# Side-chain swaps in an antibody Fv against a putative C1-family regulator

The target is a putative Enterobacteriaceae regulator, possibly of the C1 family.

Target sequence, which may be a single domain: MNLGEYLHHSRITQKDFAEIVGVTQGMVSHVITGRAKLTGGKVLRWCEATGWVVTPHEIDSSTYPNPTDGIPVDYQANTQPTLGVDS

Starting Fv, with heavy (H:) and light (L:) chains each numbered sequentially: VH: EVQLVESGGGLVQPGGSLRLSCAASGFLSSIPSIHWVRQAPGKGLEWVASISLPLGETYYADSVKGRFTISADTSKNTAYLQMNSLRAEDTAVYYCARPSPRRGRAHAMAYWGQGTLVTVSS VL: DIQMTQSPSSLSASVGDRVTITCRASQSIGSFLAWYQQKPGKAPKLLIYSADNLASGVPSRFSGSRSGTDFTLTISSLQPEDFATYYCQQTLVSPDSRRTFGQGTKVEIK

Predicted complex (target, then binder):
């Protein structure tokens, strides 16, 4: 699930998500549209903030070329992300 | 199934030190984040410290910053809370907790240990 | 610091009553809020994650909602086993990753 889809399905605004990850709303918009690229561990921080529903590959496929790159091992066994289902 | 077991609690004098352990067992061997939450007798829940293993980052409540250190040994599936310069107000049951391993649920503490009692008293 | 203000601090209700508990965040936290139930001598149990999603095995009489920075836990028809203390927690993953709790609400059954 890409970041734009995640925010829509989770009912989280770009402004709210920007506050969560410590950036501007404009930065969130630019990452969604591909105009800006996150650096260093920031990709992982944004993915963790989504509960790994958004993968590092979906944010930065050049740094994370395989679909499961950067995802913690526990989450890789669960290949379909779920919102609003059991724990 | 994942189970969390705290250990290392006990009676300690003010100014003393204690190390708590949180061992995870079950089908999953990796722990993306581990959290310590304490509860003083008759009081509410207080977040103490967190470690994010993917980010390599540690976080502390202001009340413990500089005195407590959270760490993890991923080869043993265990987290630690080193508590130094203990005070009477640190007396509490200490829980370790972790989020669900299911994507989309990592924000809430789905798993909790039974707690370990730390008593700081002369 | 994000402050979580929970109310009421305690309440008494009869079996079958509709109970609501509120939690207010001092700033926007999106939907990053969880609700927990804790019975005496036990660890907390997750009820609701992401503001309004029911955790596995939690009865459907429990529900959560969000309006801006105000969050509500509702028990539609209180049962005897719902005697407990309830906590909200902001579950924000931010630069300081503080995961602070509300003060708790003790629910007593008449």

All structures and outcomes here are computed predictions, not experimental measurements.

## 1. H:L28E

With H:L28E in place, the target is predicted to be engaged less well than by the starting design, which remains the incumbent. H:L28, in CDR-H1, has no consistent target contact, and the glutamate variant cannot be placed reliably, so the contacts do not explain the loss. The leucine may support the loop's shape, or the new charge may be unwelcome near target D74.

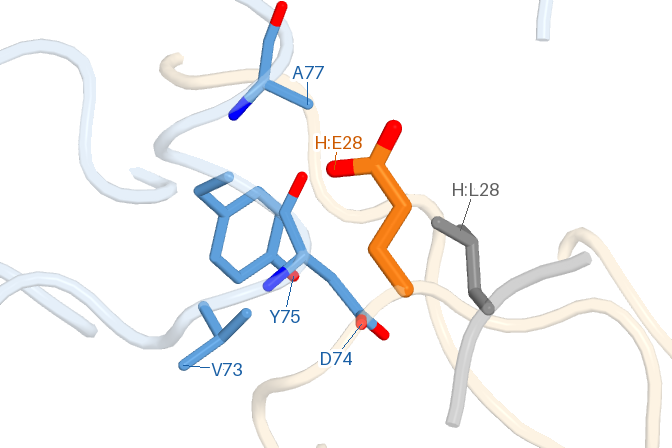
H:L28E overlaid on the earlier pose near target V73, D74, Y75 and A77, with the old side chain gray, the new one orange and target residues blue. These views use one predicted model apiece and draw its polar contacts as dashes; some don't hold up in repeat predictions, and the text doesn't count them.

## 2. H:Y111S

The H:Y111S variant's predicted engagement with the target likely remains steady. H:Y111, at the end of CDR-H3, only grazes target S87, and serine finds no lasting partner. H:A106 loses its packing on target G51, and H:H107 its hydrogen bond to the target A49 backbone, without evident cost. The aromatic ring appears dispensable, but the swap is not kept.

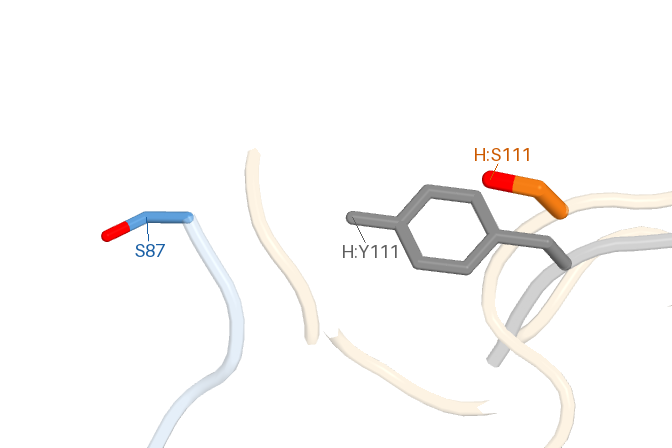
H:Y111S beside target S87.

## 3. L:N53R

With L:N53R in place, modelled binding is about the same as for the incumbent. In CDR-L2, L:N53 rests against target G84 and hydrogen-bonds to its backbone, whereas the longer arginine merely brushes target L83 and G84. H:S30 also loses a hydrogen bond to target D74. The asparagine's contacts near the target's C-terminus seem to contribute little, and the incumbent stays.

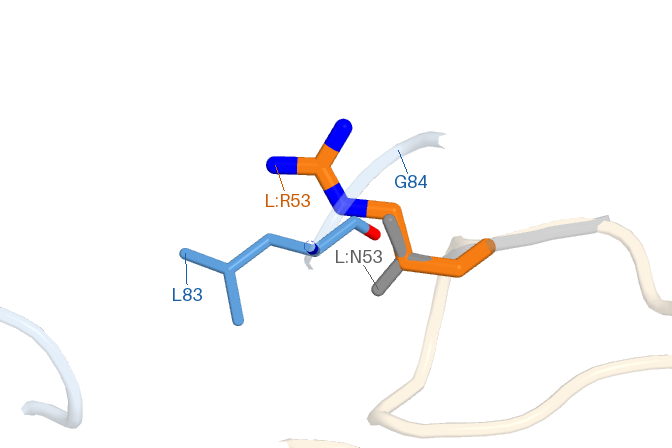
L:N53R near target L83 and G84, with the old binder overlaid on the new pose.

## 4. L:S94T

For L:S94T, the predicted call is no difference. L:S94 in CDR-L3 lies against target I20. Threonine adds a methyl group that could in principle suit this nonpolar neighbor, yet it makes only glancing contact with it. Serine is retained.

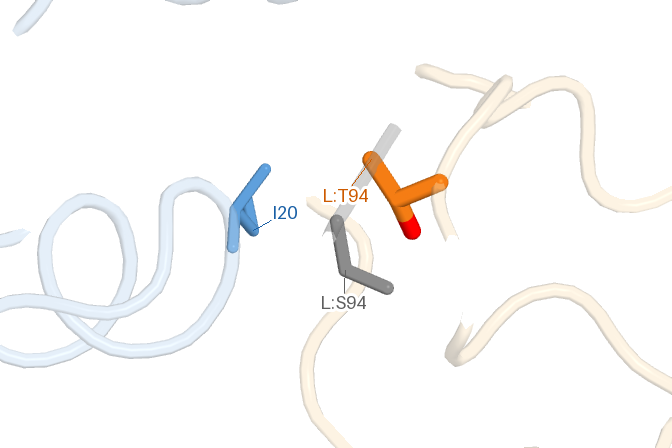
L:S94T beside target I20.

## 5. H:P54I

With H:P54I in place, the target is expected to be engaged as well as by the incumbent. Both proline and isoleucine at this CDR-H2 position sit against target W52 and P72, suggesting that nonpolar surface matters more here than the proline ring itself. Hydrogen bonds from H:S30 to target D74 and from H:H107 to target A49 drop out, as does H:A106 packing on target G51. The swap is not adopted.

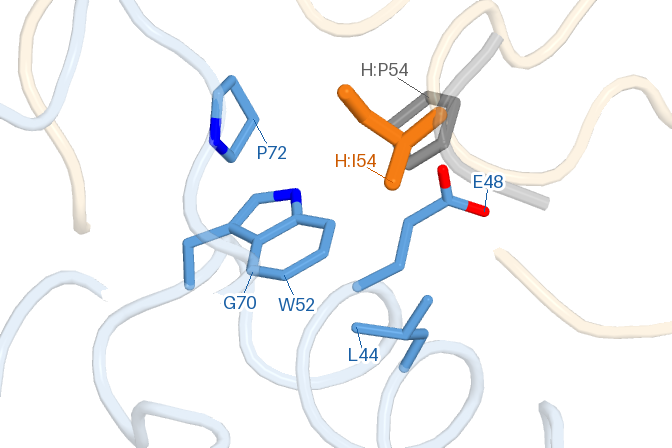
H:P54I among target L44, E48, W52, G70 and P72.

## 6. L:S28T

The L:S28T variant's computed engagement likely holds level. Threonine preserves the hydroxyl group at this CDR-L1 position, keeps the hydrogen bond to target D16 and adds packing against the same residue. Meanwhile, H:S30 gives up a hydrogen bond to target D74. The extra methyl brings no net benefit, so the incumbent stands.

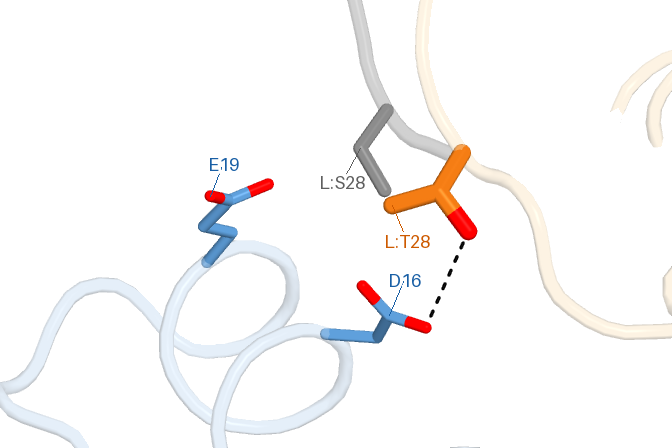
L:S28T near target D16 and E19.

## 7. H:R98Y

With H:R98Y in place, predicted binding is weaker than for the incumbent. H:R98, at the base of CDR-H3, forms a salt bridge with target D74, which a neutral tyrosine cannot reproduce. Loss of that charge pair is a plausible cause, although the variant's pose is too uncertain to show what tyrosine does instead. Arginine stays.

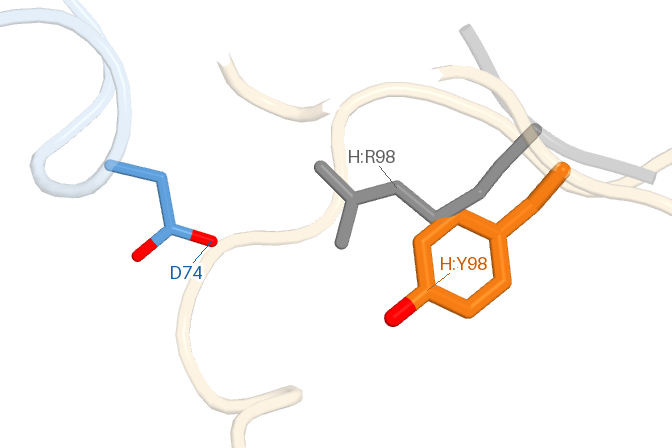
H:R98Y beside target D74.

## 8. H:S100G

For H:S100G, the predicted call is better, and the variant becomes the incumbent. This CDR-H3 position hydrogen-bonds to target Y75 through its backbone, and glycine preserves that bond. Elsewhere, H:S30 gains a main-chain hydrogen bond with the target V73 backbone, and the H:R103 backbone gains one to target T82. H:S30 loses a hydrogen bond to target D74, and L:F32 its packing on target I20. Glycine allows backbone angles that disfavor serine, which may let the loop settle more comfortably.

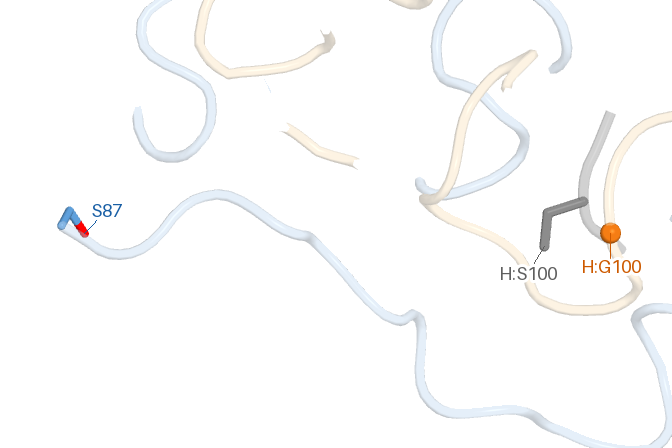
H:S100G shown with target S87.

## 9. L:Q27E

With L:Q27E in place, the target is predicted to be engaged as well as by the new incumbent. L:Q27 in CDR-L1 only skims target E19, and glutamate makes no persistent contact. Like charges might keep the two apart, but there is little interaction to lose at this edge of the interface. The swap is set aside.

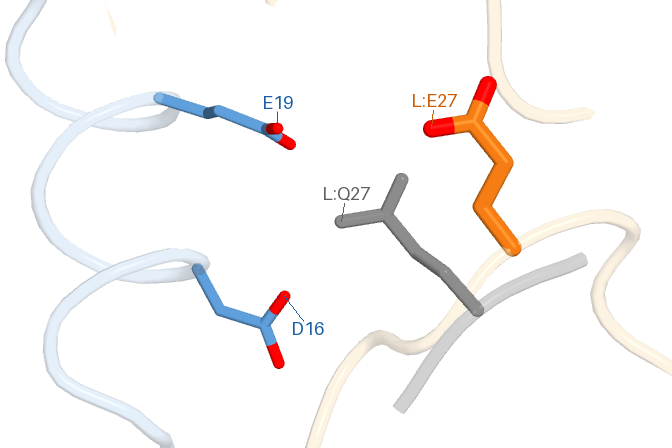
L:Q27E near target D16 and E19.

## 10. L:S94K

The L:S94K variant's modelled engagement likely stays unchanged. In the current incumbent, L:S94 has no stable target contact. Lysine reaches just far enough to graze target E19 and I20, but forms no salt bridge with the glutamate. Simply placing a positive charge near an acid seems insufficient here, and serine remains.

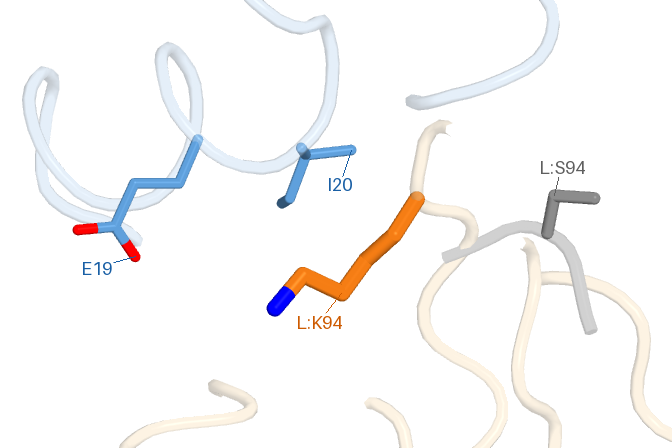
L:S94K near target E19 and I20, with the old binder overlaid on the new pose.

## 11. H:R105E

With H:R105E in place, predicted binding is stronger than for the incumbent, and the swap is carried forward. H:R105 in CDR-H3 pairs with target D86 in the starting design, but by now it only brushes target T82. Glutamate makes similarly faint contact with target Y75.

H:H107 gains packing on target A49, and framework residue L:R66 gains a hydrogen bond to the target S10 backbone, while H:R103 loses its hydrogen bonds to target W52 and T82. The glutamate's own contact does not explain the gain, which may come from a repositioning of the loop.

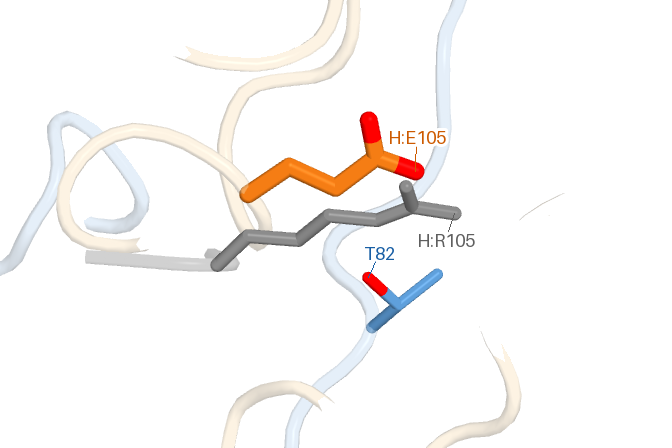
H:R105E shown with target T82.

## 12. H:P32A

For H:P32A, the predicted call is worse. Proline and alanine at this CDR-H1 position both lie against target Y75, so the contacts leave the decline unexplained. Proline restricts the backbone and offers more nonpolar surface to an aromatic ring, and either property could matter. The incumbent keeps its proline.

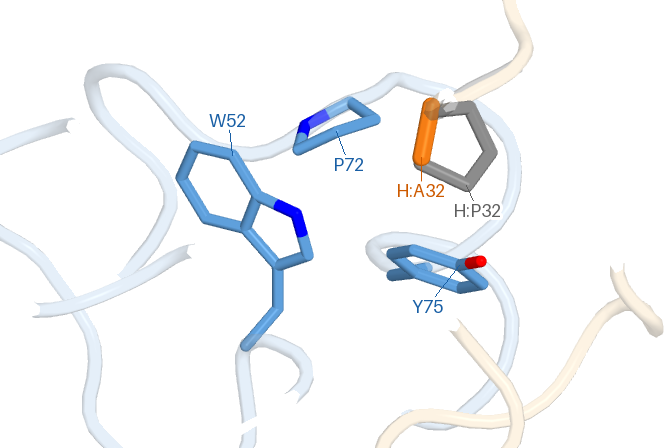
H:P32A among target W52, P72 and Y75.

## 13. L:G30Y

With L:G30Y in place, the target is predicted to be engaged better than by the incumbent. L:G30 in CDR-L1 has only marginal contact with target S10, R11 and I12. Tyrosine settles against the helical target residues D16 and I20, while L:R66 loses its hydrogen bond to the target S10 backbone. The ring probably covers helix surface that glycine cannot reach, outweighing the lost bond. This variant becomes the incumbent.

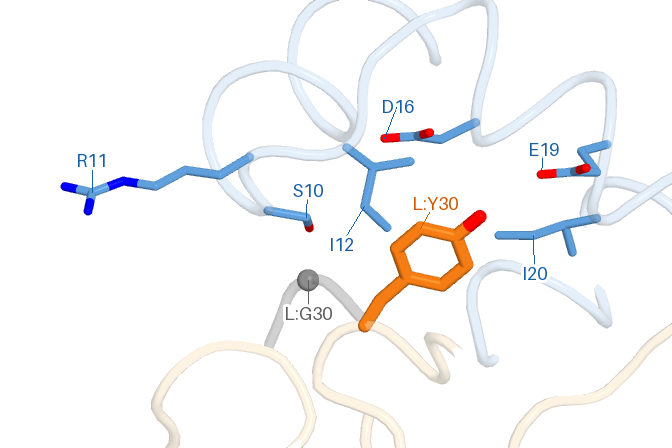
L:G30Y with target S10, R11, I12, D16, E19 and I20.

## 14. H:A106R

The H:A106R variant's predicted engagement likely fades sharply. H:A106 in CDR-H3 fits against target G51 and Y75. Arginine keeps both contacts and adds a hydrogen bond to the target G51 backbone, but its neighbors rearrange. H:R103 leaves target W52 and Y75 for V53, the H:P101 backbone loses its hydrogen bond to target N78, and L:V93 gains packing on target A49.

The bulky side chain appears to crowd the loop, pulling H:R103 off the aromatic surface at a cost that the new contacts do not repay. Alanine is retained.

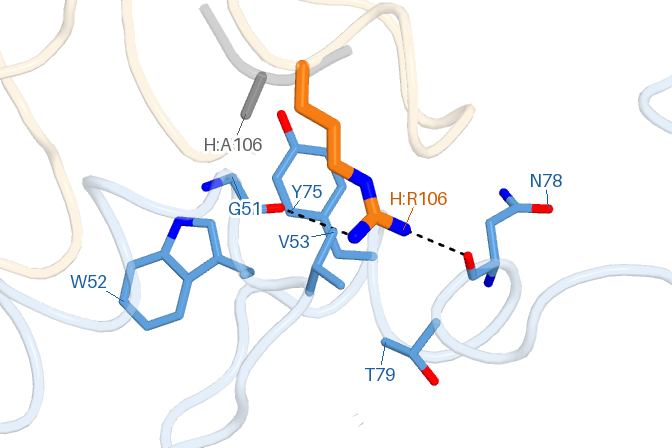
H:A106R among target G51, W52, V53, Y75, N78 and T79.

## 15. H:P101R

With H:P101R in place, computed binding is about the same as for the incumbent. This CDR-H3 position trades a backbone hydrogen bond to target N78 for a salt bridge with target D74. The two may offset each other, or the new charge pair may add little because H:R98 already serves that aspartate. The swap is not kept.

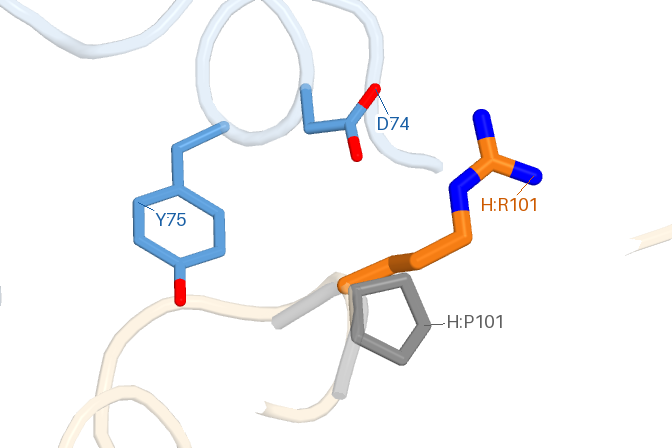
H:P101R near target D74 and Y75.

## 16. H:R102S

For H:R102S, the predicted call is no difference, and the incumbent stays. H:R102 in CDR-H3 leans on target N78, whereas the short serine only skims target Y75. Backbone hydrogen bonds from H:P101 to target N78 and from H:G104 to target G51 also disappear. Tolerance of the H:P101 loss here suggests that the displacement of H:R103 is the more damaging change in step 14.

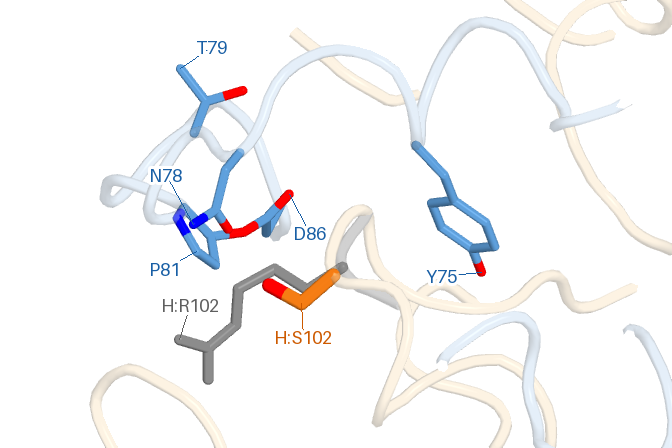
H:R102S with target Y75, N78, T79, P81 and D86.

## 17. L:S94T

With L:S94T in place, now in a design carrying L:Y30, the target is expected to be engaged as well as by the incumbent. Serine and threonine both rest against target I20 in this setting. As in step 4, the added methyl offers no apparent advantage, and serine stays.

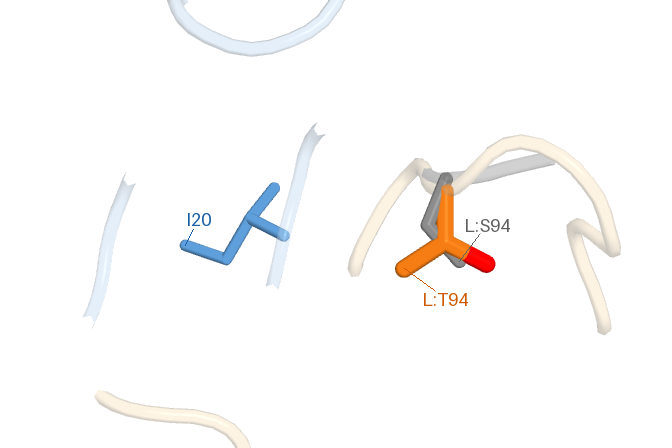
L:S94T next to target I20.

## The final design and what the target favors

The best design is H:S100G/H:R105E/L:G30Y. It is predicted to engage the target far better than the starting Fv, and its interface is modelled with confidence.

Final sequence: VH: EVQLVESGGGLVQPGGSLRLSCAASGFLSSIPSIHWVRQAPGKGLEWVASISLPLGETYYADSVKGRFTISADTSKNTAYLQMNSLRAEDTAVYYCARPGPRRGEAHAMAYWGQGTLVTVSS VL: DIQMTQSPSSLSASVGDRVTITCRASQSIYSFLAWYQQKPGKAPKLLIYSADNLASGVPSRFSGSRSGTDFTLTISSLQPEDFATYYCQQTLVSPDSRRTFGQGTKVEIK

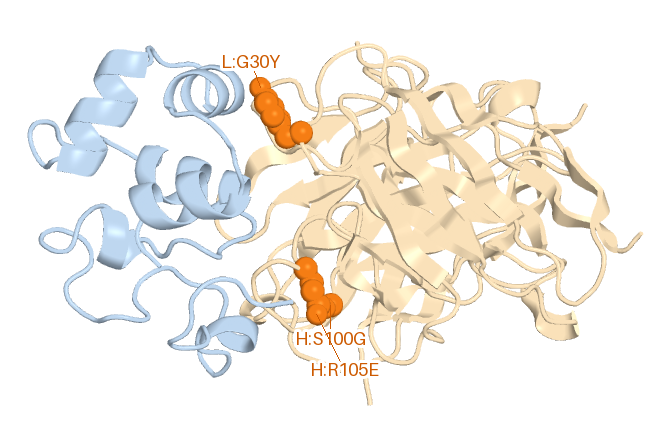
The final complex, with the target pale blue, the binder pale orange and side chains that differ from the start as orange spheres.

The predictions favor a heavy-chain interface centered on target G51, W52, D74 and Y75. They prefer arginine at H:98 to pair with the aspartate, proline at H:32 against the tyrosine, and a small residue at H:106 that leaves H:R103 lying across both aromatic rings. Glycine at H:100 and glutamate at H:105 also help, probably through the loop's conformation.

CDR-H2 adds nonpolar contact with target W52, for which proline or isoleucine at H:54 serves. H:S52, H:L55 and H:E57 meet the helix bearing target L44, R45 and E48, though no swap tests them. On the light chain, the predictions favor tyrosine at L:30, covering target D16 and I20.

The changes to avoid are glutamate at H:28, alanine at H:32, tyrosine at H:98 and, above all, bulky arginine at H:106. The swaps tried at L:27, L:28, L:53, L:94, H:101, H:102 and H:111 make little difference. Overall, the predictions favor preserving the close fit around target W52 and Y75 over adding an isolated hydrogen bond or salt bridge.